# Side-chain edits in a minibinder against a GIY-YIG domain protein

The starting design was a 92-residue minibinder that laid two helices against a GIY-YIG domain-containing protein from Bacillota.

Target sequence: MINNYKSSHVEKFKKLKAPEKDGFYTYILLCDDGSLYTGWTVNLAKRIDTHNSGSGAKYTSTRVPVDLVYYEEFDNRSEAMSREWHIKKMTREAKEQLITKL

Starting binder sequence: MSEETREEYRQILRDAIDSAIDSLDSAGDEAEAAFIIQYYLAFAARFVGGAEALKPLLSDEALSLLEKLYNGKPGVLDAEETQALFDEFSNQ

Every structure and outcome here was computed rather than measured, with changes in binding inferred from how a model judged each variant's interface.

The binder's first helix made mostly polar contacts. Its Asp15 and Asp25 formed salt bridges with target Lys89 and Arg47, while its Ser19, Asp22 and Ser23 hydrogen-bonded to target Lys88, Arg47 and Trp40, respectively. The second helix supplied most of the hydrophobic surface, setting Phe35, Ile36, Tyr39, Tyr40, Phe43 and Phe47 along the target's helical stretch from Arg77 to Lys89.

Each variant carried one edit to the current lead, meaning the best design so far, which at first was the starting design.

## 1. Y40W

Binder Tyr40, in the second helix, lay against target Met81, Glu84 and Trp85 and hydrogen-bonded to Glu84. Replacing it with tryptophan was predicted to be harmful. The model could not place this variant reliably, so its contacts were unknown. The larger indole, lacking tyrosine's hydroxyl, probably could not reproduce the same fit and hydrogen bond.

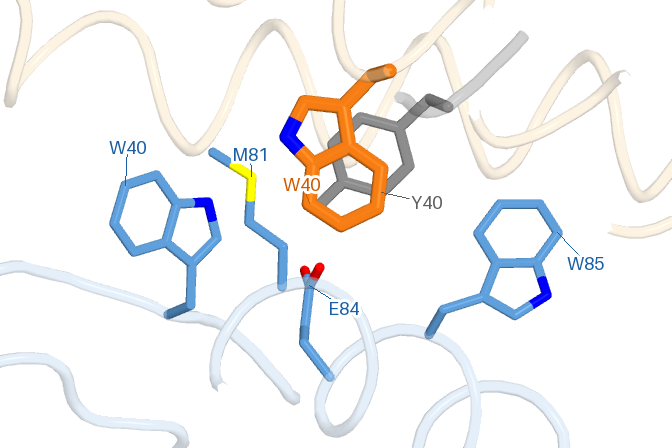
The Y40W edit, with the old side chain in gray, the new one in orange, and target Trp40, Met81, Glu84 and Trp85 in blue. In every panel, a dashed line is a polar contact in that particular model; the discussion ignores those that don't recur across predictions.

## 2. Y40R

The same binder tyrosine became arginine, putting a positive charge where the ring had met target Glu84. This edit was also predicted to be harmful, and no dependable binding arrangement emerged. Although arginine can pair with glutamate, its flexible chain was likely a poor substitute for a ring beside target Met81 and Trp85.

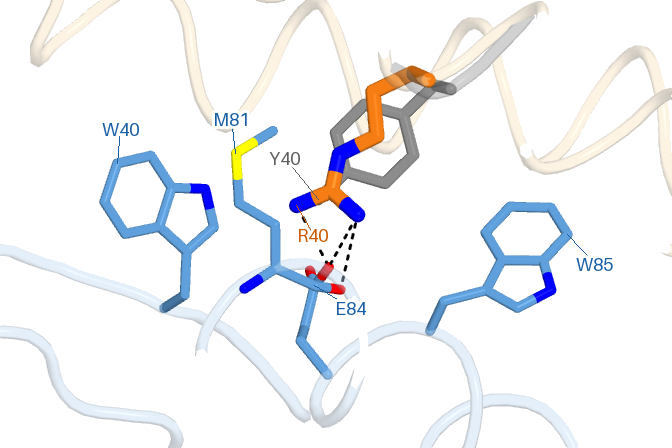
Y40R beside target Trp40, Met81, Glu84 and Trp85.

## 3. S26Q

Binder Ser26, in the first helix, rested against target Trp40. Lengthening it to glutamine was predicted to be helpful, and the variant became the current lead.

Gln26 hydrogen-bonded to the backbone of target Trp40 and Val42, and both touched and hydrogen-bonded to target Thr41. Binder Ser23 also settled against target Trp40, while binder Phe35 lost contact with target Arg77. Glutamine's amide can donate and accept hydrogen bonds, and its length probably let it reach groups along the target strand that serine could not.

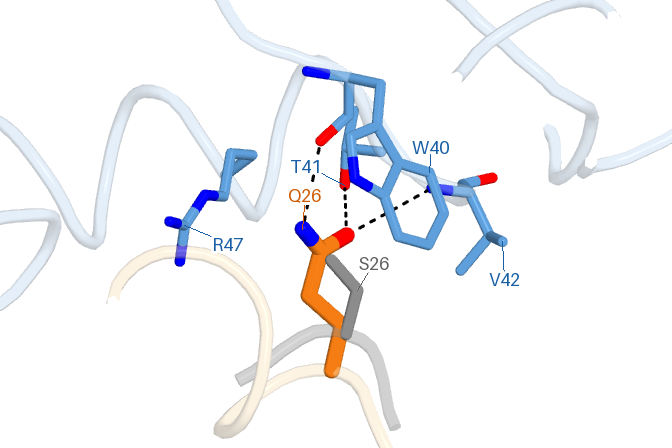
S26Q with target Trp40, Thr41, Val42 and Arg47.

## 4. F43W

In the current lead, second-helix Phe43 contacted target Met81, Ser82 and Trp85. Enlarging it to tryptophan was predicted to be harmful. The new ring kept only Trp85, and packing was also lost between binder Tyr39 and target Ser78 and between binder Tyr40 and target Glu84. The extra bulk seemed to unsettle neighboring parts of the helix.

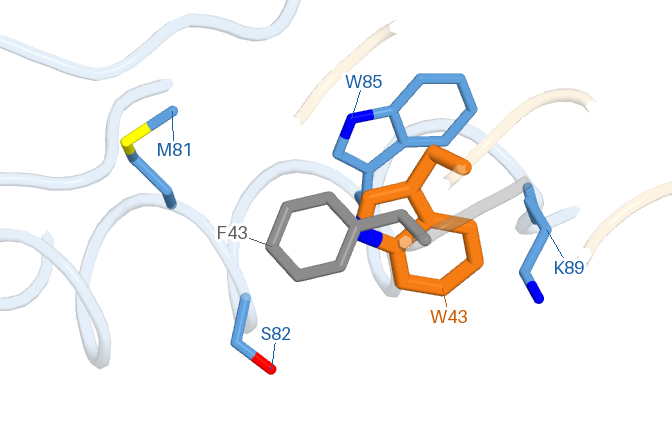
F43W near target Met81, Ser82, Trp85 and Lys89.

## 5. Y39F

This edit removed the hydroxyl from binder Tyr39, which sat in the second helix against target Ser78 and Met81. It was predicted to be harmless but no improvement, so it was not kept. Phe39 retained both contacts and added target Ser82, while binder Phe43 lost target Met81. The hydroxyl had apparently contributed little.

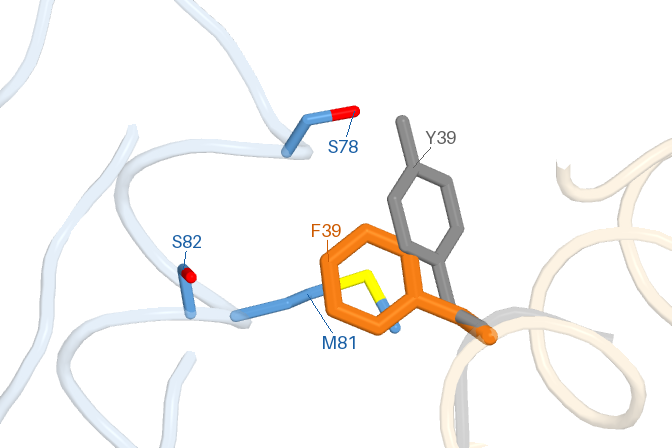
Y39F alongside target Ser78, Met81 and Ser82.

## 6. A44W

Binder Ala44, in the second helix, only grazed target Trp85. Tryptophan in its place was predicted to be very harmful, and the model found no convincing way to seat the binder. A lightly contacting alanine does not necessarily mark an empty pocket, and here there was probably too little room for an indole.

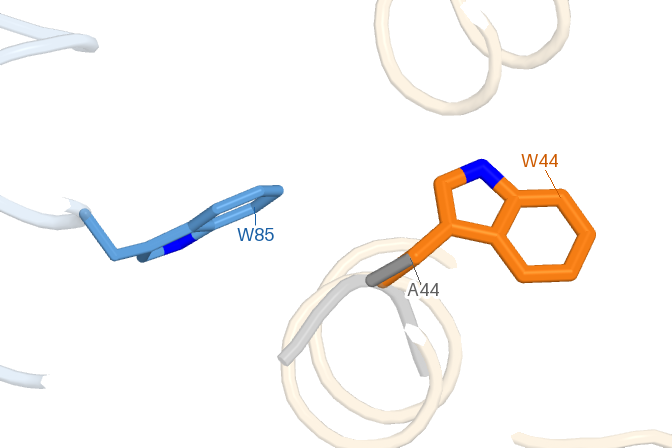
A44W next to target Trp85.

## 7. D15K

Lysine reversed the charge of binder Asp15, the first-helix partner of target Lys89. The predicted effect was strongly harmful. The complex was too uncertain for contacts to be read, but a likely explanation was that the edit traded a salt bridge for repulsion near target Lys88 and Lys89.

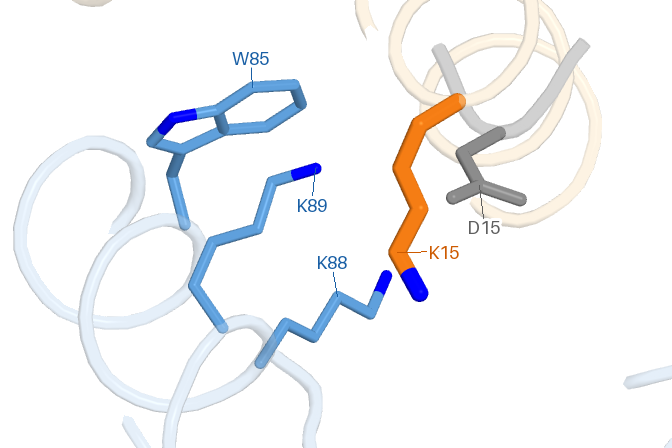
D15K with target Trp85, Lys88 and Lys89.

## 8. F43Y

A hydroxyl was added to binder Phe43, the ring lying against target Met81, Ser82 and Trp85. The edit was predicted to be harmful.

Tyr43 hydrogen-bonded to target Ser82 and still touched Ser82 and Trp85, but left Met81. Binder Tyr39 gained a hydrogen bond to the backbone of target Ser78. Losing the Met81 contact had been tolerated in Y39F, so that alone was an unlikely explanation. Removing water from the new hydroxyl may have cost more than the hydrogen bonds returned.

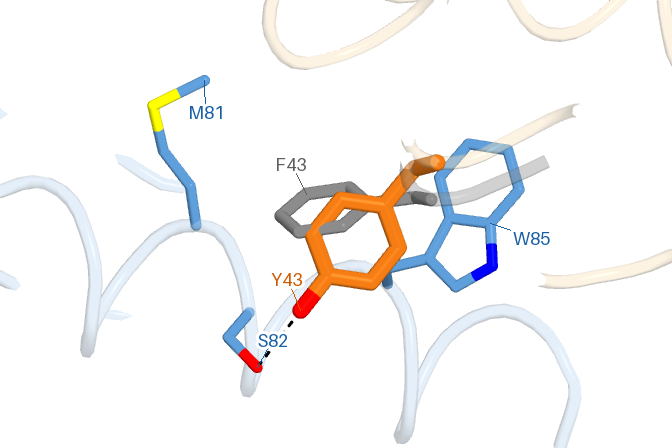
F43Y beside target Met81, Ser82 and Trp85.

## 9. S23M

Binder Ser23, in the first helix, nestled against target Trp40 and hydrogen-bonded to it. Exchanging it for methionine was predicted to be very harmful, leaving the binder without a reliable placement. The longer, nonpolar side chain probably both gave up the hydrogen bond and crowded a close approach between the proteins.

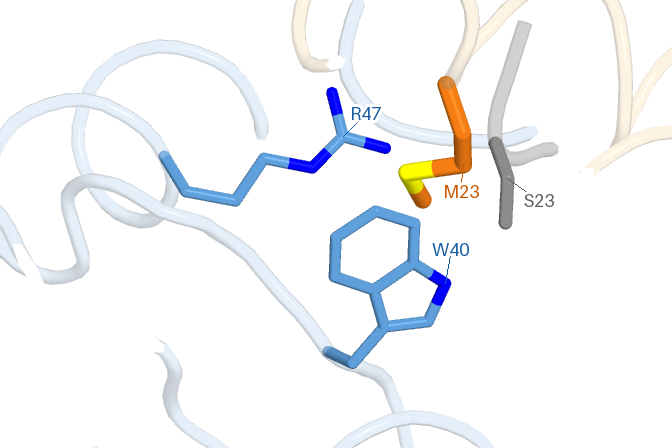
S23M near target Trp40 and Arg47.

## 10. D22W

Tryptophan replaced binder Asp22, a first-helix residue that touched target Ala57 and made a backbone hydrogen bond with target Arg47. This was predicted to be severely harmful. No trustworthy complex resulted, though a bulky ring plausibly could not fit where the short aspartate had approached the target loop.

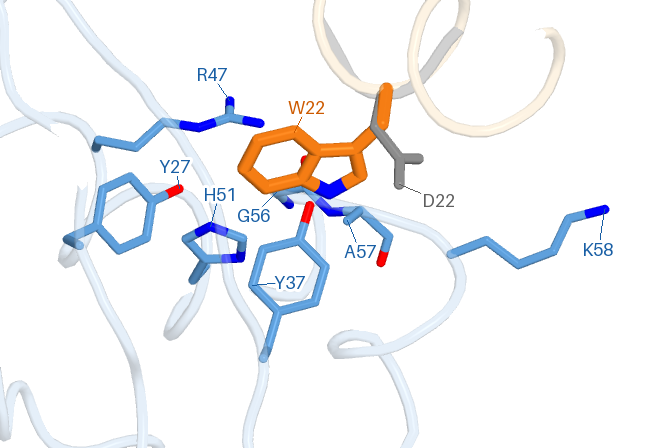
D22W, laid onto the earlier design's pose, with target residues including Tyr37, Arg47, Gly56, Ala57 and Lys58.

## 11. E32I

Binder Glu32, in the second helix, formed a salt bridge with target Arg77. Changing it to isoleucine was predicted to be harmless, with no real gain, and the current lead stood. Ile32 made only glancing contact with that arginine. The salt bridge therefore seemed to add little, as is common when water competes for both charges.

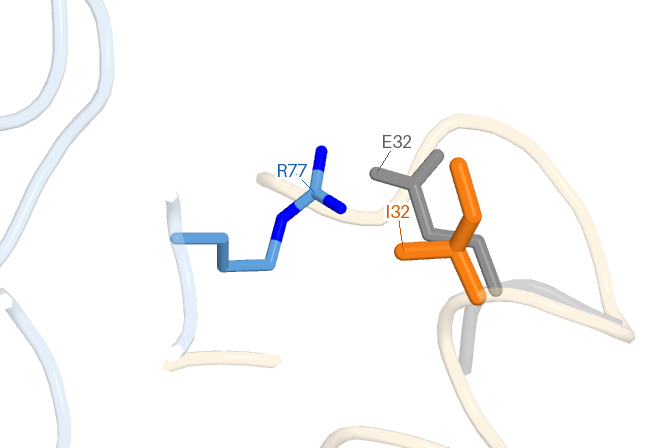
E32I next to target Arg77.

## 12. D25W

Binder Asp25, which paired with target Arg47 from the first helix, became tryptophan. The edit was predicted to be very harmful, and the model could not settle on a bound arrangement. This salt bridge may have mattered more than the one to target Arg77, but the edit also added considerable bulk, and the two effects could not be separated.

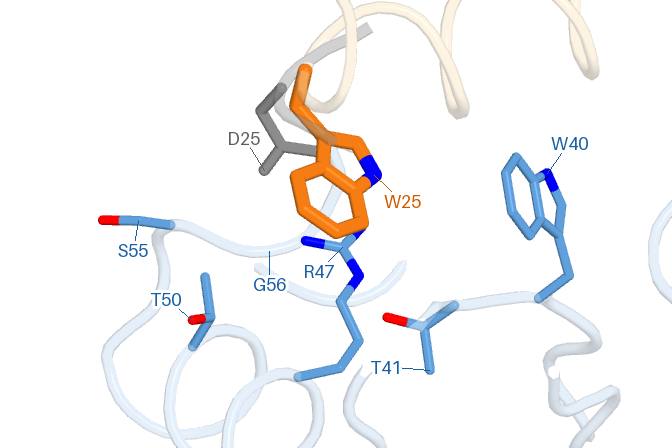
D25W among target Trp40, Thr41, Arg47, Thr50, Ser55 and Gly56.

## 13. Y39Q

Glutamine replaced binder Tyr39, whose ring lay against target Ser78 and Met81. The change was predicted to be helpful, and it joined S26Q in the current lead.

Gln39 hydrogen-bonded to target Ser78 while staying against Met81. Elsewhere, binder Ile12 reached target Trp85, and binder Phe35 regained target Arg77. Taken with Y39F, this suggested that the position did not need a ring, and that a flexible amide suited the target serine better than tyrosine's rigidly held hydroxyl.

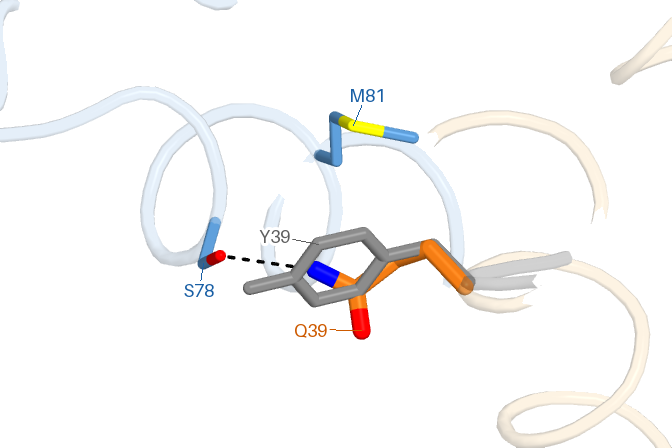
Y39Q with target Ser78 and Met81.

## 14. A16Y

Binder Ala16, in the first helix, pressed against target Trp85. Substituting tyrosine was predicted to be strongly harmful.

Tyr16 kept that contact and added a hydrogen bond to the same tryptophan, and gains elsewhere included a salt bridge from binder Asp18 to target Lys58. However, binder Ile12, Asp15 and Ser19 lost their respective contacts with target Trp85, Lys89 and Lys88. The large ring probably displaced this part of the helix, sacrificing interactions worth more than the new ones.

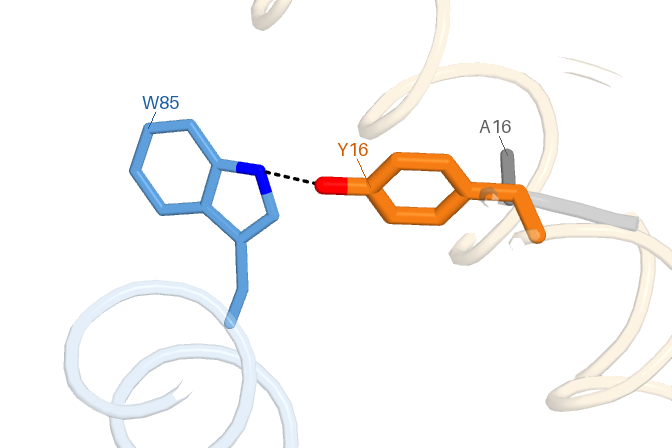
A16Y beside target Trp85.

## 15. F47T

Binder Phe47, in the second helix, leaned on target Trp85 and Lys89. Shrinking it to threonine was predicted to be helpful, and the edit was carried forward with S26Q and Y39Q.

Thr47 hydrogen-bonded to target Trp85, while the old ring's packing disappeared, as did binder Ile12's contact with that tryptophan. An indole offers a polar NH as well as hydrophobic faces, and a small hydroxyl-bearing residue may have matched this spot better than a bulky ring.

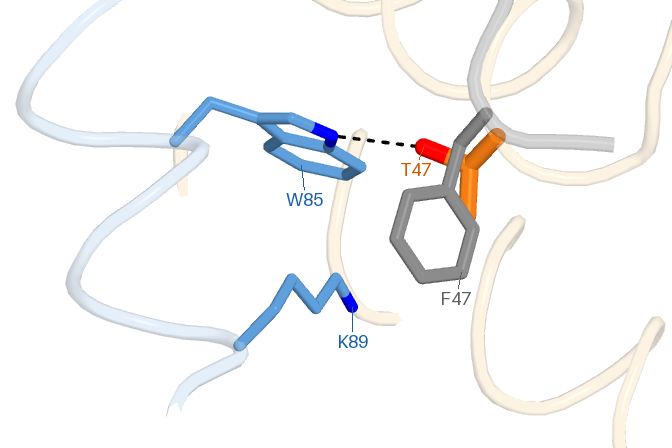
F47T near target Trp85 and Lys89.

## 16. E32D

Binder Glu32, still paired with target Arg77, was shortened to aspartate. The variant came out about level with the current lead, so the edit was predicted to be harmless but was not adopted. Asp32 preserved the salt bridge. Since isoleucine had fared similarly without one, the position appeared tolerant.

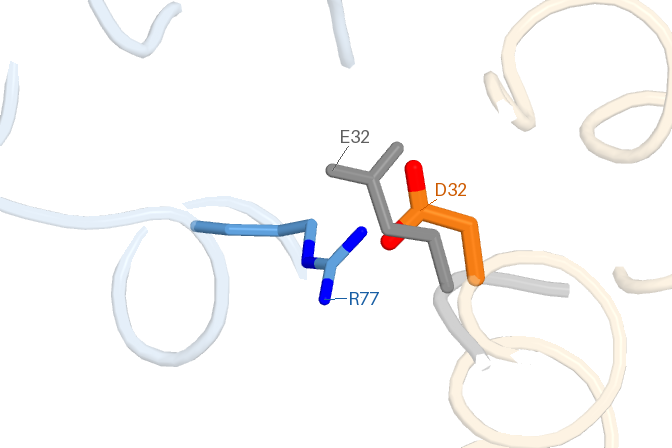
E32D alongside target Arg77.

## 17. Y40V

In the current lead, binder Tyr40 hydrogen-bonded to target Trp40 and Glu84 and lay against target Met81, Glu84 and Trp85. Cutting it back to valine was predicted to be very harmful. Val40 touched only target Trp85. Hydrophobic character alone seemed insufficient, as the short side chain could neither span the site nor make the hydrogen bonds.

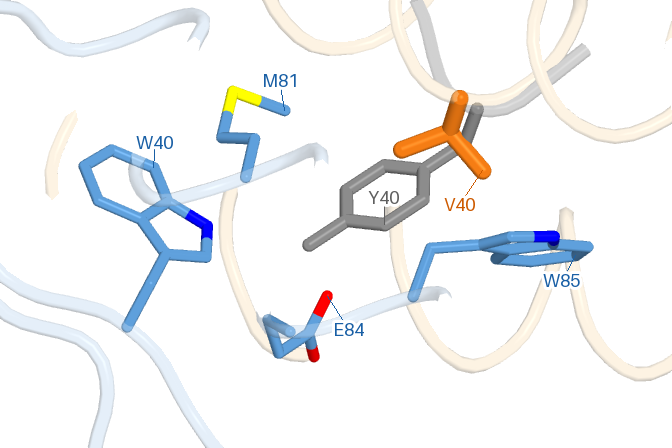
Y40V with target Trp40, Met81, Glu84 and Trp85.

## 18. I36W

Binder Ile36, in the second helix, was tucked against target Trp40 and Met81. A tryptophan here was predicted to be harmful. Trp36 kept both partners and reached target Arg77, which binder Phe35 no longer touched. These contacts did not clearly explain the result, although the larger ring may have fitted awkwardly.

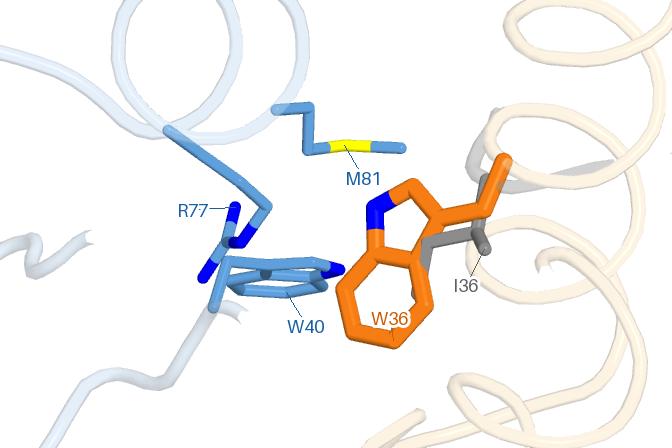
I36W among target Trp40, Arg77 and Met81.

## 19. Y40N

Asparagine replaced binder Tyr40, removing the side chain that linked target Trp40, Met81, Glu84 and Trp85. The predicted effect was severely harmful. Asn40 merely brushed target Met81 and Trp85 and made neither hydrogen bond. Together with the tryptophan, arginine and valine variants, this suggested that the site favored tyrosine's particular combination of reach, ring and hydroxyl.

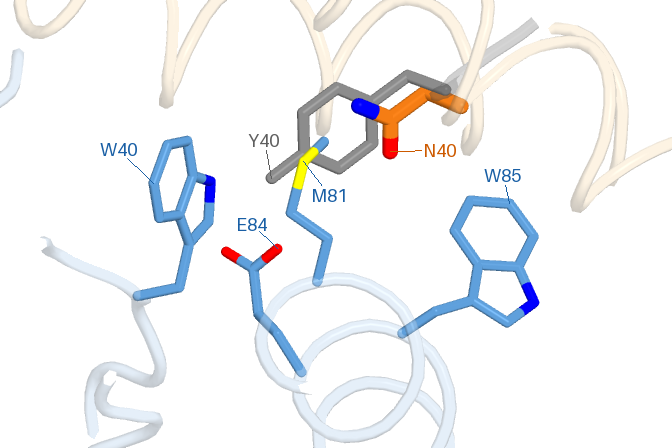
Y40N near target Trp40, Met81, Glu84 and Trp85.

## What the predictions favor

The best design overall combined S26Q, Y39Q and F47T. Its predicted binding was far better than that of the starting design, and its interface was modelled with confidence.

Final binder sequence: MSEETREEYRQILRDAIDSAIDSLDQAGDEAEAAFIIQQYLAFAARTVGGAEALKPLLSDEALSLLEKLYNGKPGVLDAEETQALFDEFSNQ

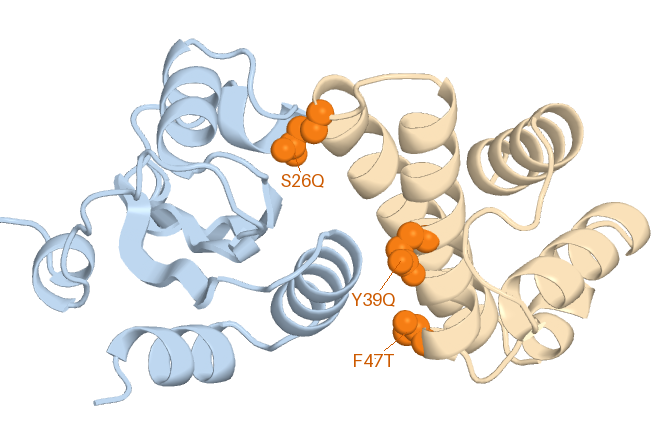
The whole final complex, with the target in pale blue, the binder in pale orange and the side chains that differ from the start as orange spheres.

On the binder's second helix, the predictions favored a closely fitted core: Ile36 against target Trp40 and Met81, Phe43 against target Met81, Ser82 and Trp85, and Tyr40 between them, hydrogen-bonding to target Trp40 and Glu84. Around that core they preferred neutral polar side chains of suitable length, with binder Gln26 reaching the target strand at Trp40 and Thr41, Gln39 meeting target Ser78, and Thr47 meeting target Trp85.

On the first helix, they favored keeping acidic Asp15 and Asp25 opposite target Lys89 and Arg47, along with compact residues at binder positions 16, 22 and 23. Binder position 32 tolerated both a shorter acid and the loss of its charge.

The predictions argued against replacing binder Tyr40, reversing the charge at binder position 15, or enlarging binder residues 16, 22, 23, 25, 36, 43 and 44. Every tryptophan introduced was predicted to be harmful, so this target appeared to reward well-placed hydrogen bonds over added bulk.